Student: The target is damage-inducible protein DinB from a Chloroflexota bacterium.

Target sequence: MDKAALQDLFAYTGWAWDQIRARIPDETTLRTAAPGSGWPALRNCLAHIVLAYDRWVPAIVDLKSRPMPGLAPDDFQTWLQVDAHRRRTRDPLQSHLEAWSDDELRKPHEVDVDGEQIQYSRGELVTHLLLHERGHHGDVTTLFWQLGFDPETVLEYRFHLGRQPRG

Starting minibinder: RPVTYVDQFNADKLAEELAQKGKTPDQIRRIARAKFSKDFDEESLAELEAVVEDALDMLAEMQ

Co-folded model of the target and the binder:
């Protein structure tokens, strides 16, 4: 994907996160058990999305992933904990995406992933991270259904585009 | 030592817990600085103080 496409996908995941937050009425809902989804609760799934940034933003920026000792999805209890962590990991990535050229995004690097040297470009790793987040929107939709919320169709990319019907 | 994402998470949690106990923003700043200064140099301390400020702003927005 080129720079403009990656920037749009990054914006889409930010927009989708805001939609998810808007549909959760309170922190009790964030913690309410919904075991049929494969996650204990919404907080666990949302924390998993955020923790992927902890791992992959260092790999994208510094070419070395970070191990994640001491933080797990179960550690995240409140919106503050989830949102603050998300901001801190996404803000540096956003700044780098604005600064990098298409050539810098396509350049192959030897990236240290848990001690293994694997060849990736920065664009490939950004794509991976954002697609990983998008994949977990399905889990969020399942969690909403388990909690009795309306099925989540507002997370589709086309709603981010905001196109008006013709006619 | 360098500030990690775990350190930042713990700073958010500390600010949130103290606010829930009824501490004022100024009290939270003082308590957090005293706690962090034990283990962090001045540059890292400034970074963690910025984390606490962001947490306080977010808590205020949630009200």
């Amino acid at each position: 994907m080129d720079k403009a496409a990656l920037q749009d996908l990054f914006a889409y995941t930010g927009w989708a996160w805001d939609q998810i937050r808007a549909r959760i009425p309170d922190e009790t809902t964030l913690r309410t058990a919904a075991p049929g989804s494969g996650w204990p609760a919404l907080r666990n799934c949302l924390a998993h999305i955020v923790l992927a940034y902890d791992r992959w933003v260092p790999a994208i920026v510094d070419l070395k992933s970070r191990p994640m000792p001491g933080l797990a999805p179960d550690d995240f209890q409140t919106w503050l904990q989830v949102d603050a962590h998300r901001r801190r990991t996404r803000d540096p990535l956003q700044s780098h995406l604005e600064a990098w050229s298409d050539d810098e995004l396509r350049k192959p690097h030897e990236v240290d992933v848990d001690g293994e040297q694997i060849q990736y470009s920065r664009g490939e790793l950004v794509t991976h991270l954002l697609l990983h987040e998008r994949g977990h929107h399905g889990d969020v939709t399942t969690l909403f259904w388990q909690l009795g919320f309306d099925p989540e169709t507002v997370l589709e990319y086309r709603f981010h585009l905001g196109r008006q019907p013709r006619g | 030592r360098p500030v990690t994402y775990v350190d930042q998470f713990n700073a958010d949690k500390l600010a949130e817990e103290l606010a829930q106990k009824g501490k004022t923003p100024d009290q939270i700043r003082r308590i957090a600085r005293a706690k962090f200064s034990k283990d962090f140099d001045e540059e890292s301390l400034a970074e963690l103080e910025a984390v606490v400020e962001d947490a306080l702003d977010m808590l205020a927005e949630m009200q």

Tutor: Every structure and outcome here reflects a computed view of the interface, not a laboratory measurement.

Student: True or false: swapping binder Ala55 to Glu weakens binding.

Tutor: True, predicted binding becomes far weaker. Ala55, on binder helix 3, rests against target Leu80, and the variant cannot be placed reliably. A larger, charged side chain probably fits poorly beside that leucine. The starting design remains the incumbent, our best so far.

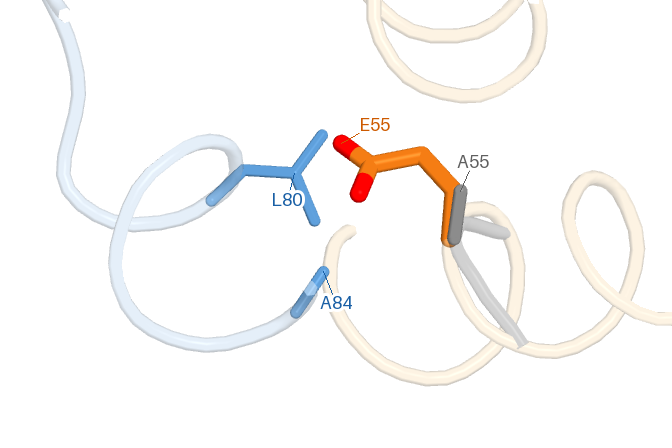
Binder Ala55 to Glu, overlaid on the earlier pose near target Leu80 and Ala84, with the old side chain gray, the new one orange and target residues blue. Here and below, any dashes link polar atoms that lie close in one sampled model; only those that persist from model to model count as bonds in the text.

Student: Are binder Gln8 to Ala, Asp12 to Val and Ile28 to Val together likely to hurt the interaction?

Tutor: No, they are predicted to help greatly, making this the incumbent. Binder position 12 trades a salt bridge with target Arg88 for packing against target Leu80 and Ala84, a nonpolar patch that should suit valine. Target Arg88 pairs with binder Glu47 instead and still touches position 8, while position 28 makes no lasting contact. No single swap can take the credit.

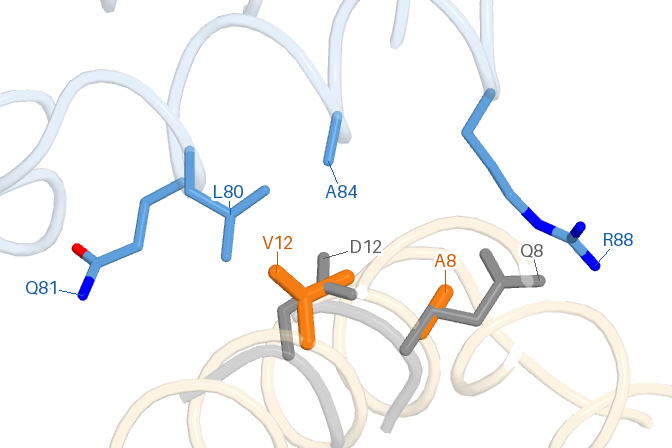
Binder Asp12 to Val and Gln8 to Ala, with target Leu80, Gln81, Ala84 and Arg88.

Student: Does the binder hold on more tightly with Ala55 to Trp?

Tutor: Seemingly not; its modelled grip loosens sharply. Alanine only grazes target Leu80 in the incumbent. Tryptophan presses against it, but binder Val12 and Glu16 lose their packing there, suggesting that the bulky ring crowds helix 1 away.

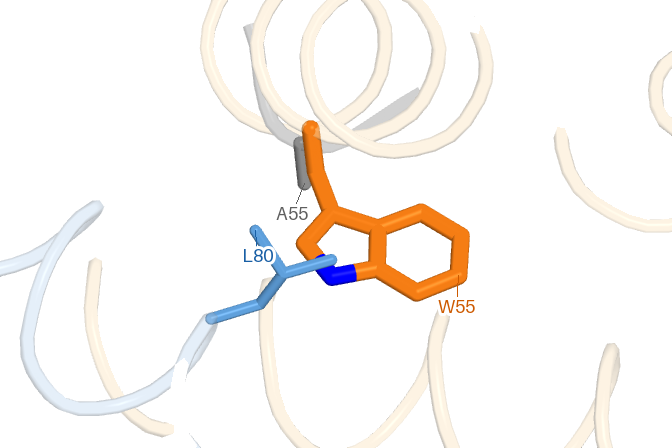
Binder Ala55 to Trp, with target Leu80.

Student: What happens if we go with binder Val12 to Ser?

Tutor: Predicted binding gets weaker. Serine hydrogen-bonds to target Arg88 but gives up valine's contact with target Leu80 and Ala84, and binder Glu47 loses its salt bridge. This single swap suggests that nonpolar packing is worth more here than that hydrogen bond.

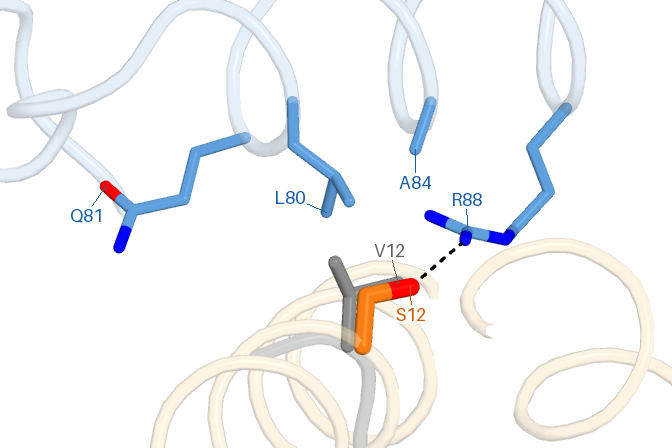
Binder Val12 to Ser, with target Leu80, Gln81, Ala84 and Arg88.

Student: Do binder Glu16 to Met and Ala55 to Lys give the target a stronger partner than the incumbent?

Tutor: No, a much weaker one is predicted, with no dependable bound arrangement. Methionine cannot reproduce glutamate's hydrogen bonds to target Thr78 and Gln81, and lysine would bring bulk and charge beside target Leu80. Either could be responsible.

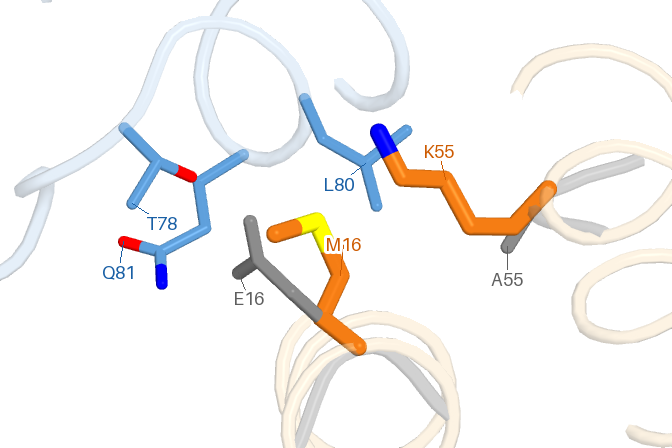
Binder Glu16 to Met and Ala55 to Lys, overlaid on the earlier pose near target Thr78, Leu80 and Gln81.

Student: True or false: binder Val6 to Ile, Glu16 to Val and Met58 to Phe together weaken binding.

Tutor: True, predicted binding falls steeply, and the binder's placement becomes uncertain. In the incumbent, Val6 touches target Gly70 and Leu71, while Met58 lies against target Leu80, Asp83, Ala84 and Arg87. Losing the hydrogen bonds of binder Glu16 is a plausible cause, but so is disturbed packing at either other site.

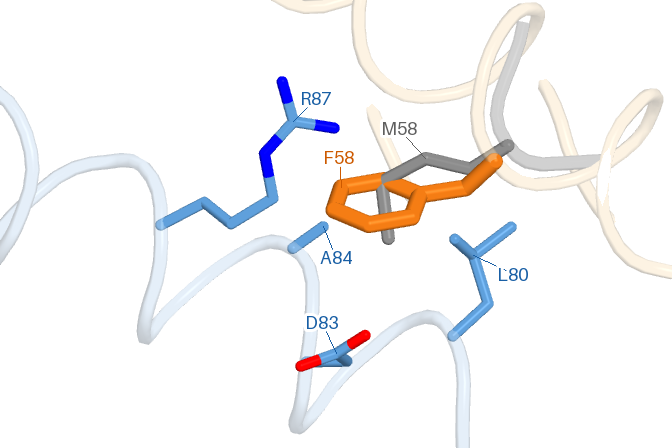
Binder Met58 to Phe, with target Leu80, Asp83, Ala84 and Arg87.

Student: Is pairing binder Glu16 to Met with Met58 to Tyr likely to hurt?

Tutor: Yes, it is expected to hurt badly, and no convincing complex emerges. Again binder position 16 loses its polar group while 58 gains a ring, so their effects cannot be separated.

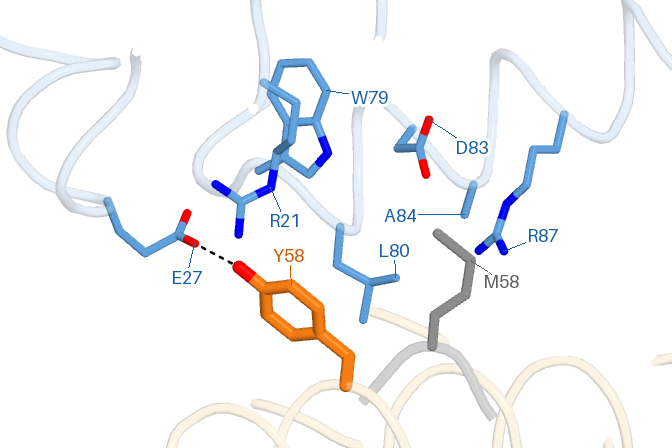
Binder Met58 to Tyr, with target residues including Trp79, Leu80, Asp83 and Arg87.

Student: Does the binder hold on more tightly with Lys13 to Ser?

Tutor: Seemingly not; its computed grip stays similar. Lysine only brushes target Gln81. Serine hydrogen-bonds to it, but binder Glu16 loses its own bond to that residue, so the changes may cancel. The incumbent keeps Lys13.

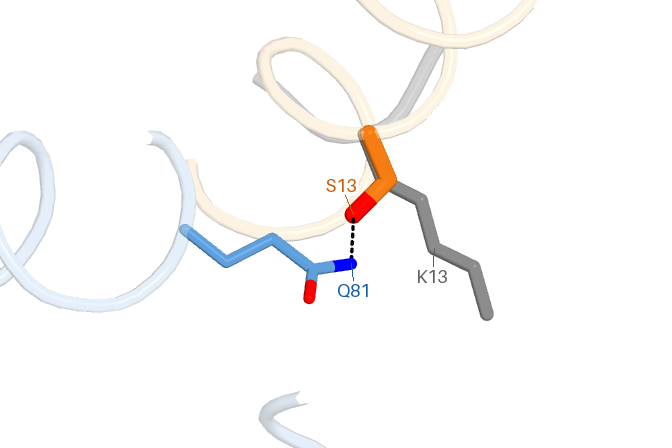
Binder Lys13 to Ser, with target Gln81.

Student: What happens in the trial of binder Lys23 to His and Arg30 to Ala?

Tutor: Predicted binding is roughly unchanged. Binder position 23 sits in a loop and 30 on helix 2, and neither steadily touches the target before or after. Neither swap is kept.

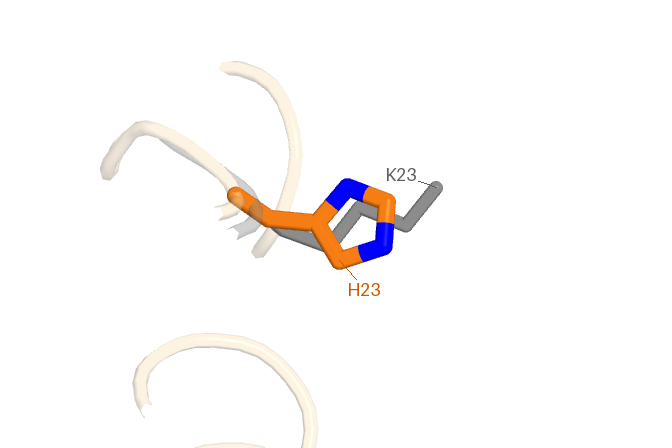
Binder Lys23 to His, with no target residue near enough to draw.

Student: Does binder Ala55 to Leu give the target a stronger partner?

Tutor: No, a weaker one, by prediction. The new leucine and binder Met62 settle against target Leu80, while binder Val12 loses that contact. As with tryptophan, extra bulk here seems to compete with helix 1 for the same surface.

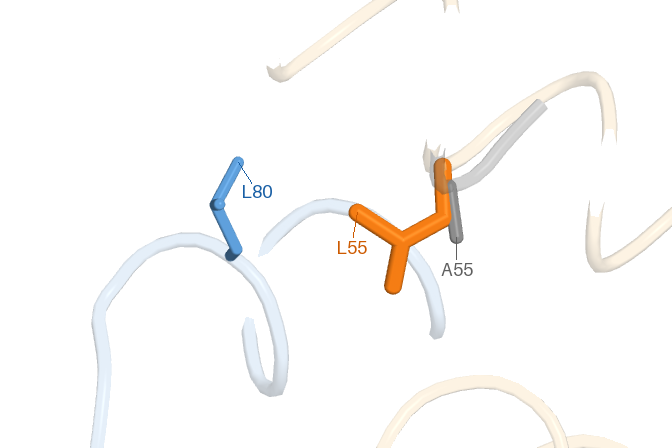
Binder Ala55 to Leu, with target Leu80.

Student: True or false: binder Glu16 to Asp weakens binding.

Tutor: False, predicted binding strengthens, and this becomes the incumbent. Aspartate no longer packs against target Thr78, but keeps the hydrogen bonds to target Thr78 and Gln81 and the contact with Leu80. Binder Lys13 also gains a hydrogen bond to the backbone of target Asp75. The shorter side chain may let helix 1 sit better against that loop.

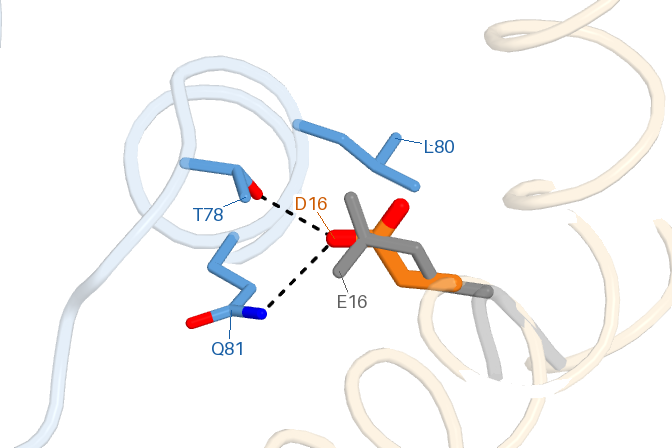
Binder Glu16 to Asp, with target Thr78, Leu80 and Gln81.

Student: Is binder Met58 to Ser likely to hurt the interaction?

Tutor: No, the modelled interaction stays about the same. Methionine's packing across target Leu80, Asp83, Ala84 and Arg87 gives way to a hydrogen bond with Arg87. Either that bond compensates or the packing contributes little. The incumbent retains Met58.

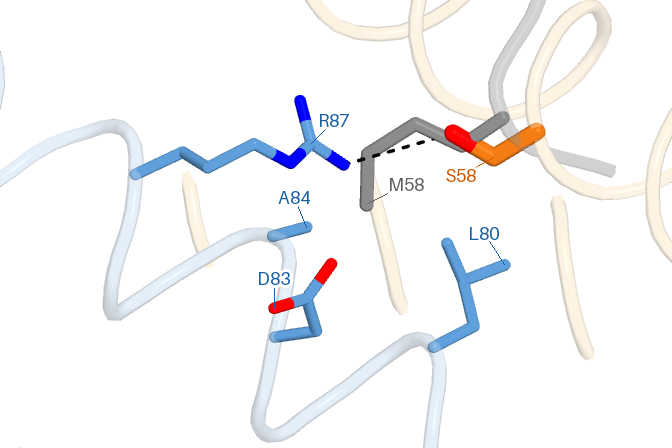
Binder Met58 to Ser, with target Leu80, Asp83, Ala84 and Arg87.

Student: Does the binder hold on more tightly with Tyr5 to Glu, Lys13 to His and Glu61 to Gln?

Tutor: Seemingly not; its predicted grip is far looser. Tyrosine lies against target Asp54, Arg66 and Thr89. Glutamate forms a salt bridge with target Arg88 but brings negative charge close to Asp54. Binder His13 bonds to target Gln81 in place of the Asp75 backbone, and binder Asp16 loses its Gln81 bond. Position 61 stays out of contact. Repulsion and rearranged hydrogen bonds may both contribute.

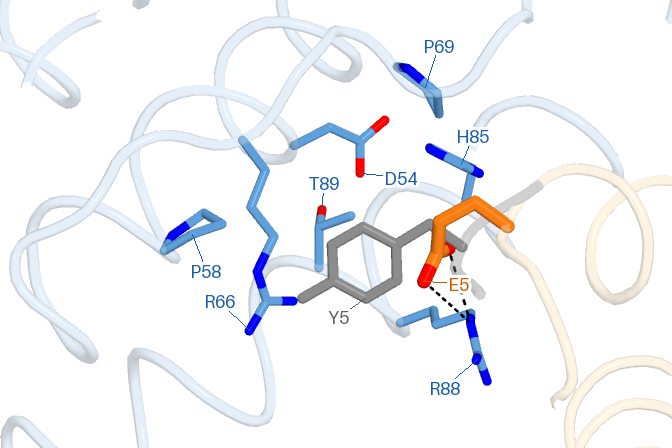
Binder Tyr5 to Glu, with target residues including Asp54, Pro69, Arg88 and Thr89.

Student: What happens with binder Asp16 to Glu, Gln20 to Ala and Glu49 to Met?

Tutor: Computed binding gets weaker. Glutamate keeps the bonds to target Thr78 and Gln81, but binder Lys13 lets go of the target Asp75 backbone. Binder position 20 loses only a faint touch on target Thr78, and 49 has no stable contact either way. Undoing the earlier gain at 16 is the likeliest explanation.

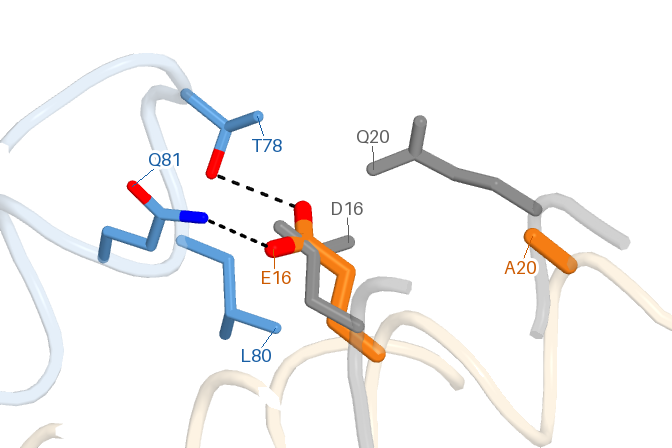
Binder Asp16 to Glu and Gln20 to Ala, with target Thr78, Leu80 and Gln81.

Student: Do binder Lys13 to Glu and Ala55 to Pro give the target a stronger partner?

Tutor: No, a far weaker one is expected, with no trustworthy docking position. Glutamate cannot donate lysine's hydrogen bond to the backbone of target Asp75 and may repel that residue's side chain. Proline could also distort binder helix 3.

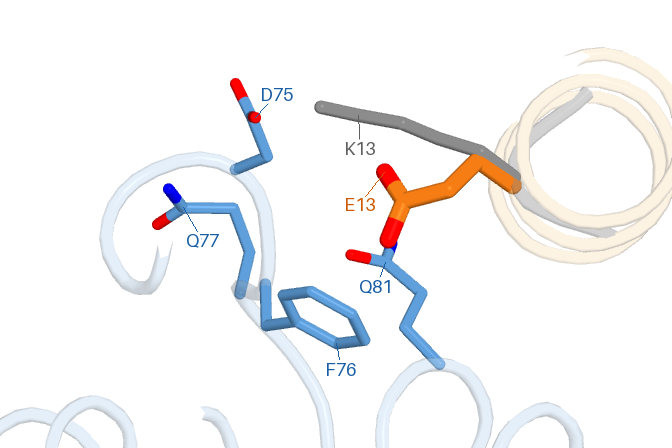
Binder Lys13 to Glu, overlaid on the earlier pose near target Asp75, Phe76, Gln77 and Gln81.

Student: True or false: binder Tyr5 to Trp with Met62 to Leu weakens binding.

Tutor: False, it is predicted to bind more strongly and becomes the incumbent. Tryptophan keeps contact with target Asp54 and Thr89, leaves Arg66, and reaches Val57, Pro58, Arg88 and Pro92. Binder Leu62 rests on target Trp79, which methionine only skims. Both swaps plausibly bury more nonpolar surface, though this trial cannot divide the credit.

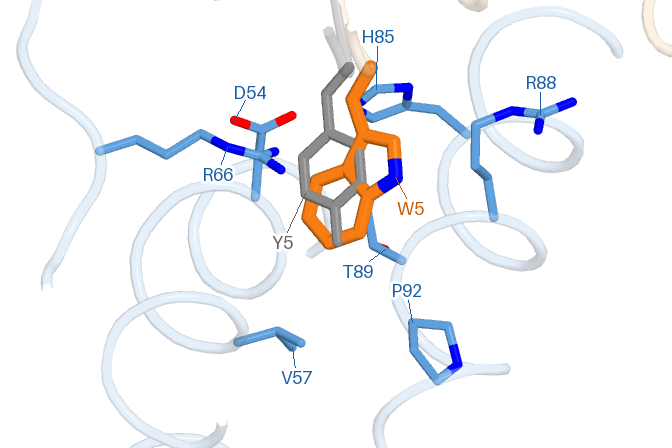
Binder Tyr5 to Trp, with target residues including Asp54, Val57, Arg88, Thr89 and Pro92.

Student: Are binder Lys13 to Tyr and Val51 to Phe likely to hurt?

Tutor: Yes, the predicted harm is large, leaving no well-defined complex. Replacing Lys13 may cost its bond to the target Asp75 backbone, and phenylalanine may be too big where binder Val51 meets target Arg88. The contacts cannot tell us which matters.

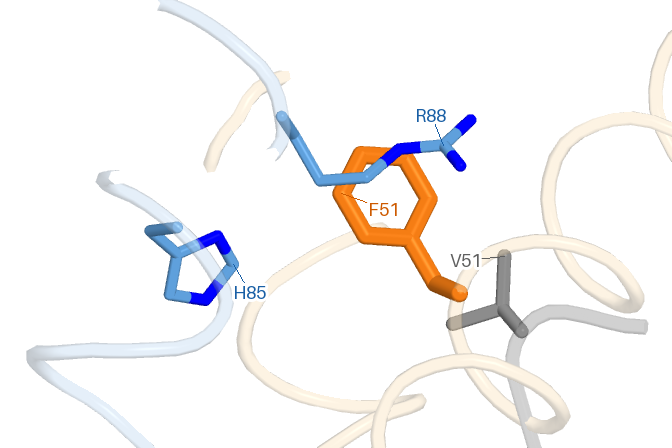
Binder Val51 to Phe, with target His85 and Arg88.

Student: Which design is best overall?

Tutor: The incumbent carrying Tyr5 to Trp, Gln8 to Ala, Asp12 to Val, Glu16 to Asp, Ile28 to Val and Met62 to Leu. Its interface is confidently modelled, and its predicted binding is far better than the starting design's.

Final sequence: RPVTWVDAFNAVKLADELAQKGKTPDQVRRIARAKFSKDFDEESLAELEAVVEDALDMLAELQ

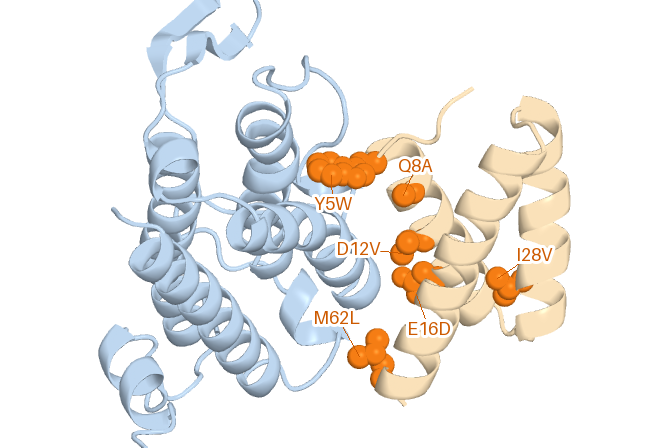
The whole final complex, with the target pale blue, the binder pale orange and side chains that differ from the start as orange spheres.

Student: What does this target want from a binder?

Tutor: The predictions favor nonpolar packing from binder helix 1: a broad aromatic such as Trp5 near target Val57, Pro58 and Pro92, and a compact Val12 against target Leu80 and Ala84. Binder Val6 and Phe9 cover target Leu71, though neither is tested alone. Alongside this packing, they favor a short hydrogen-bond acceptor, binder Asp16, for target Thr78 and Gln81, with binder Lys13 reaching the target Asp75 backbone.

On helix 3, the favored design keeps Ala55 small and sets Val51, Leu59 and Leu62 against target Arg88, Leu80 and Trp79 respectively. Binder position 58 tolerates methionine or serine.

The predictions argue most clearly against bulk or negative charge at binder position 55 and serine at 12. Combined swaps also cast suspicion on acidic residues at 5 or 13, nonpolar ones at 16, lysine or proline at 55, and aromatic rings at 13, 51 or 58.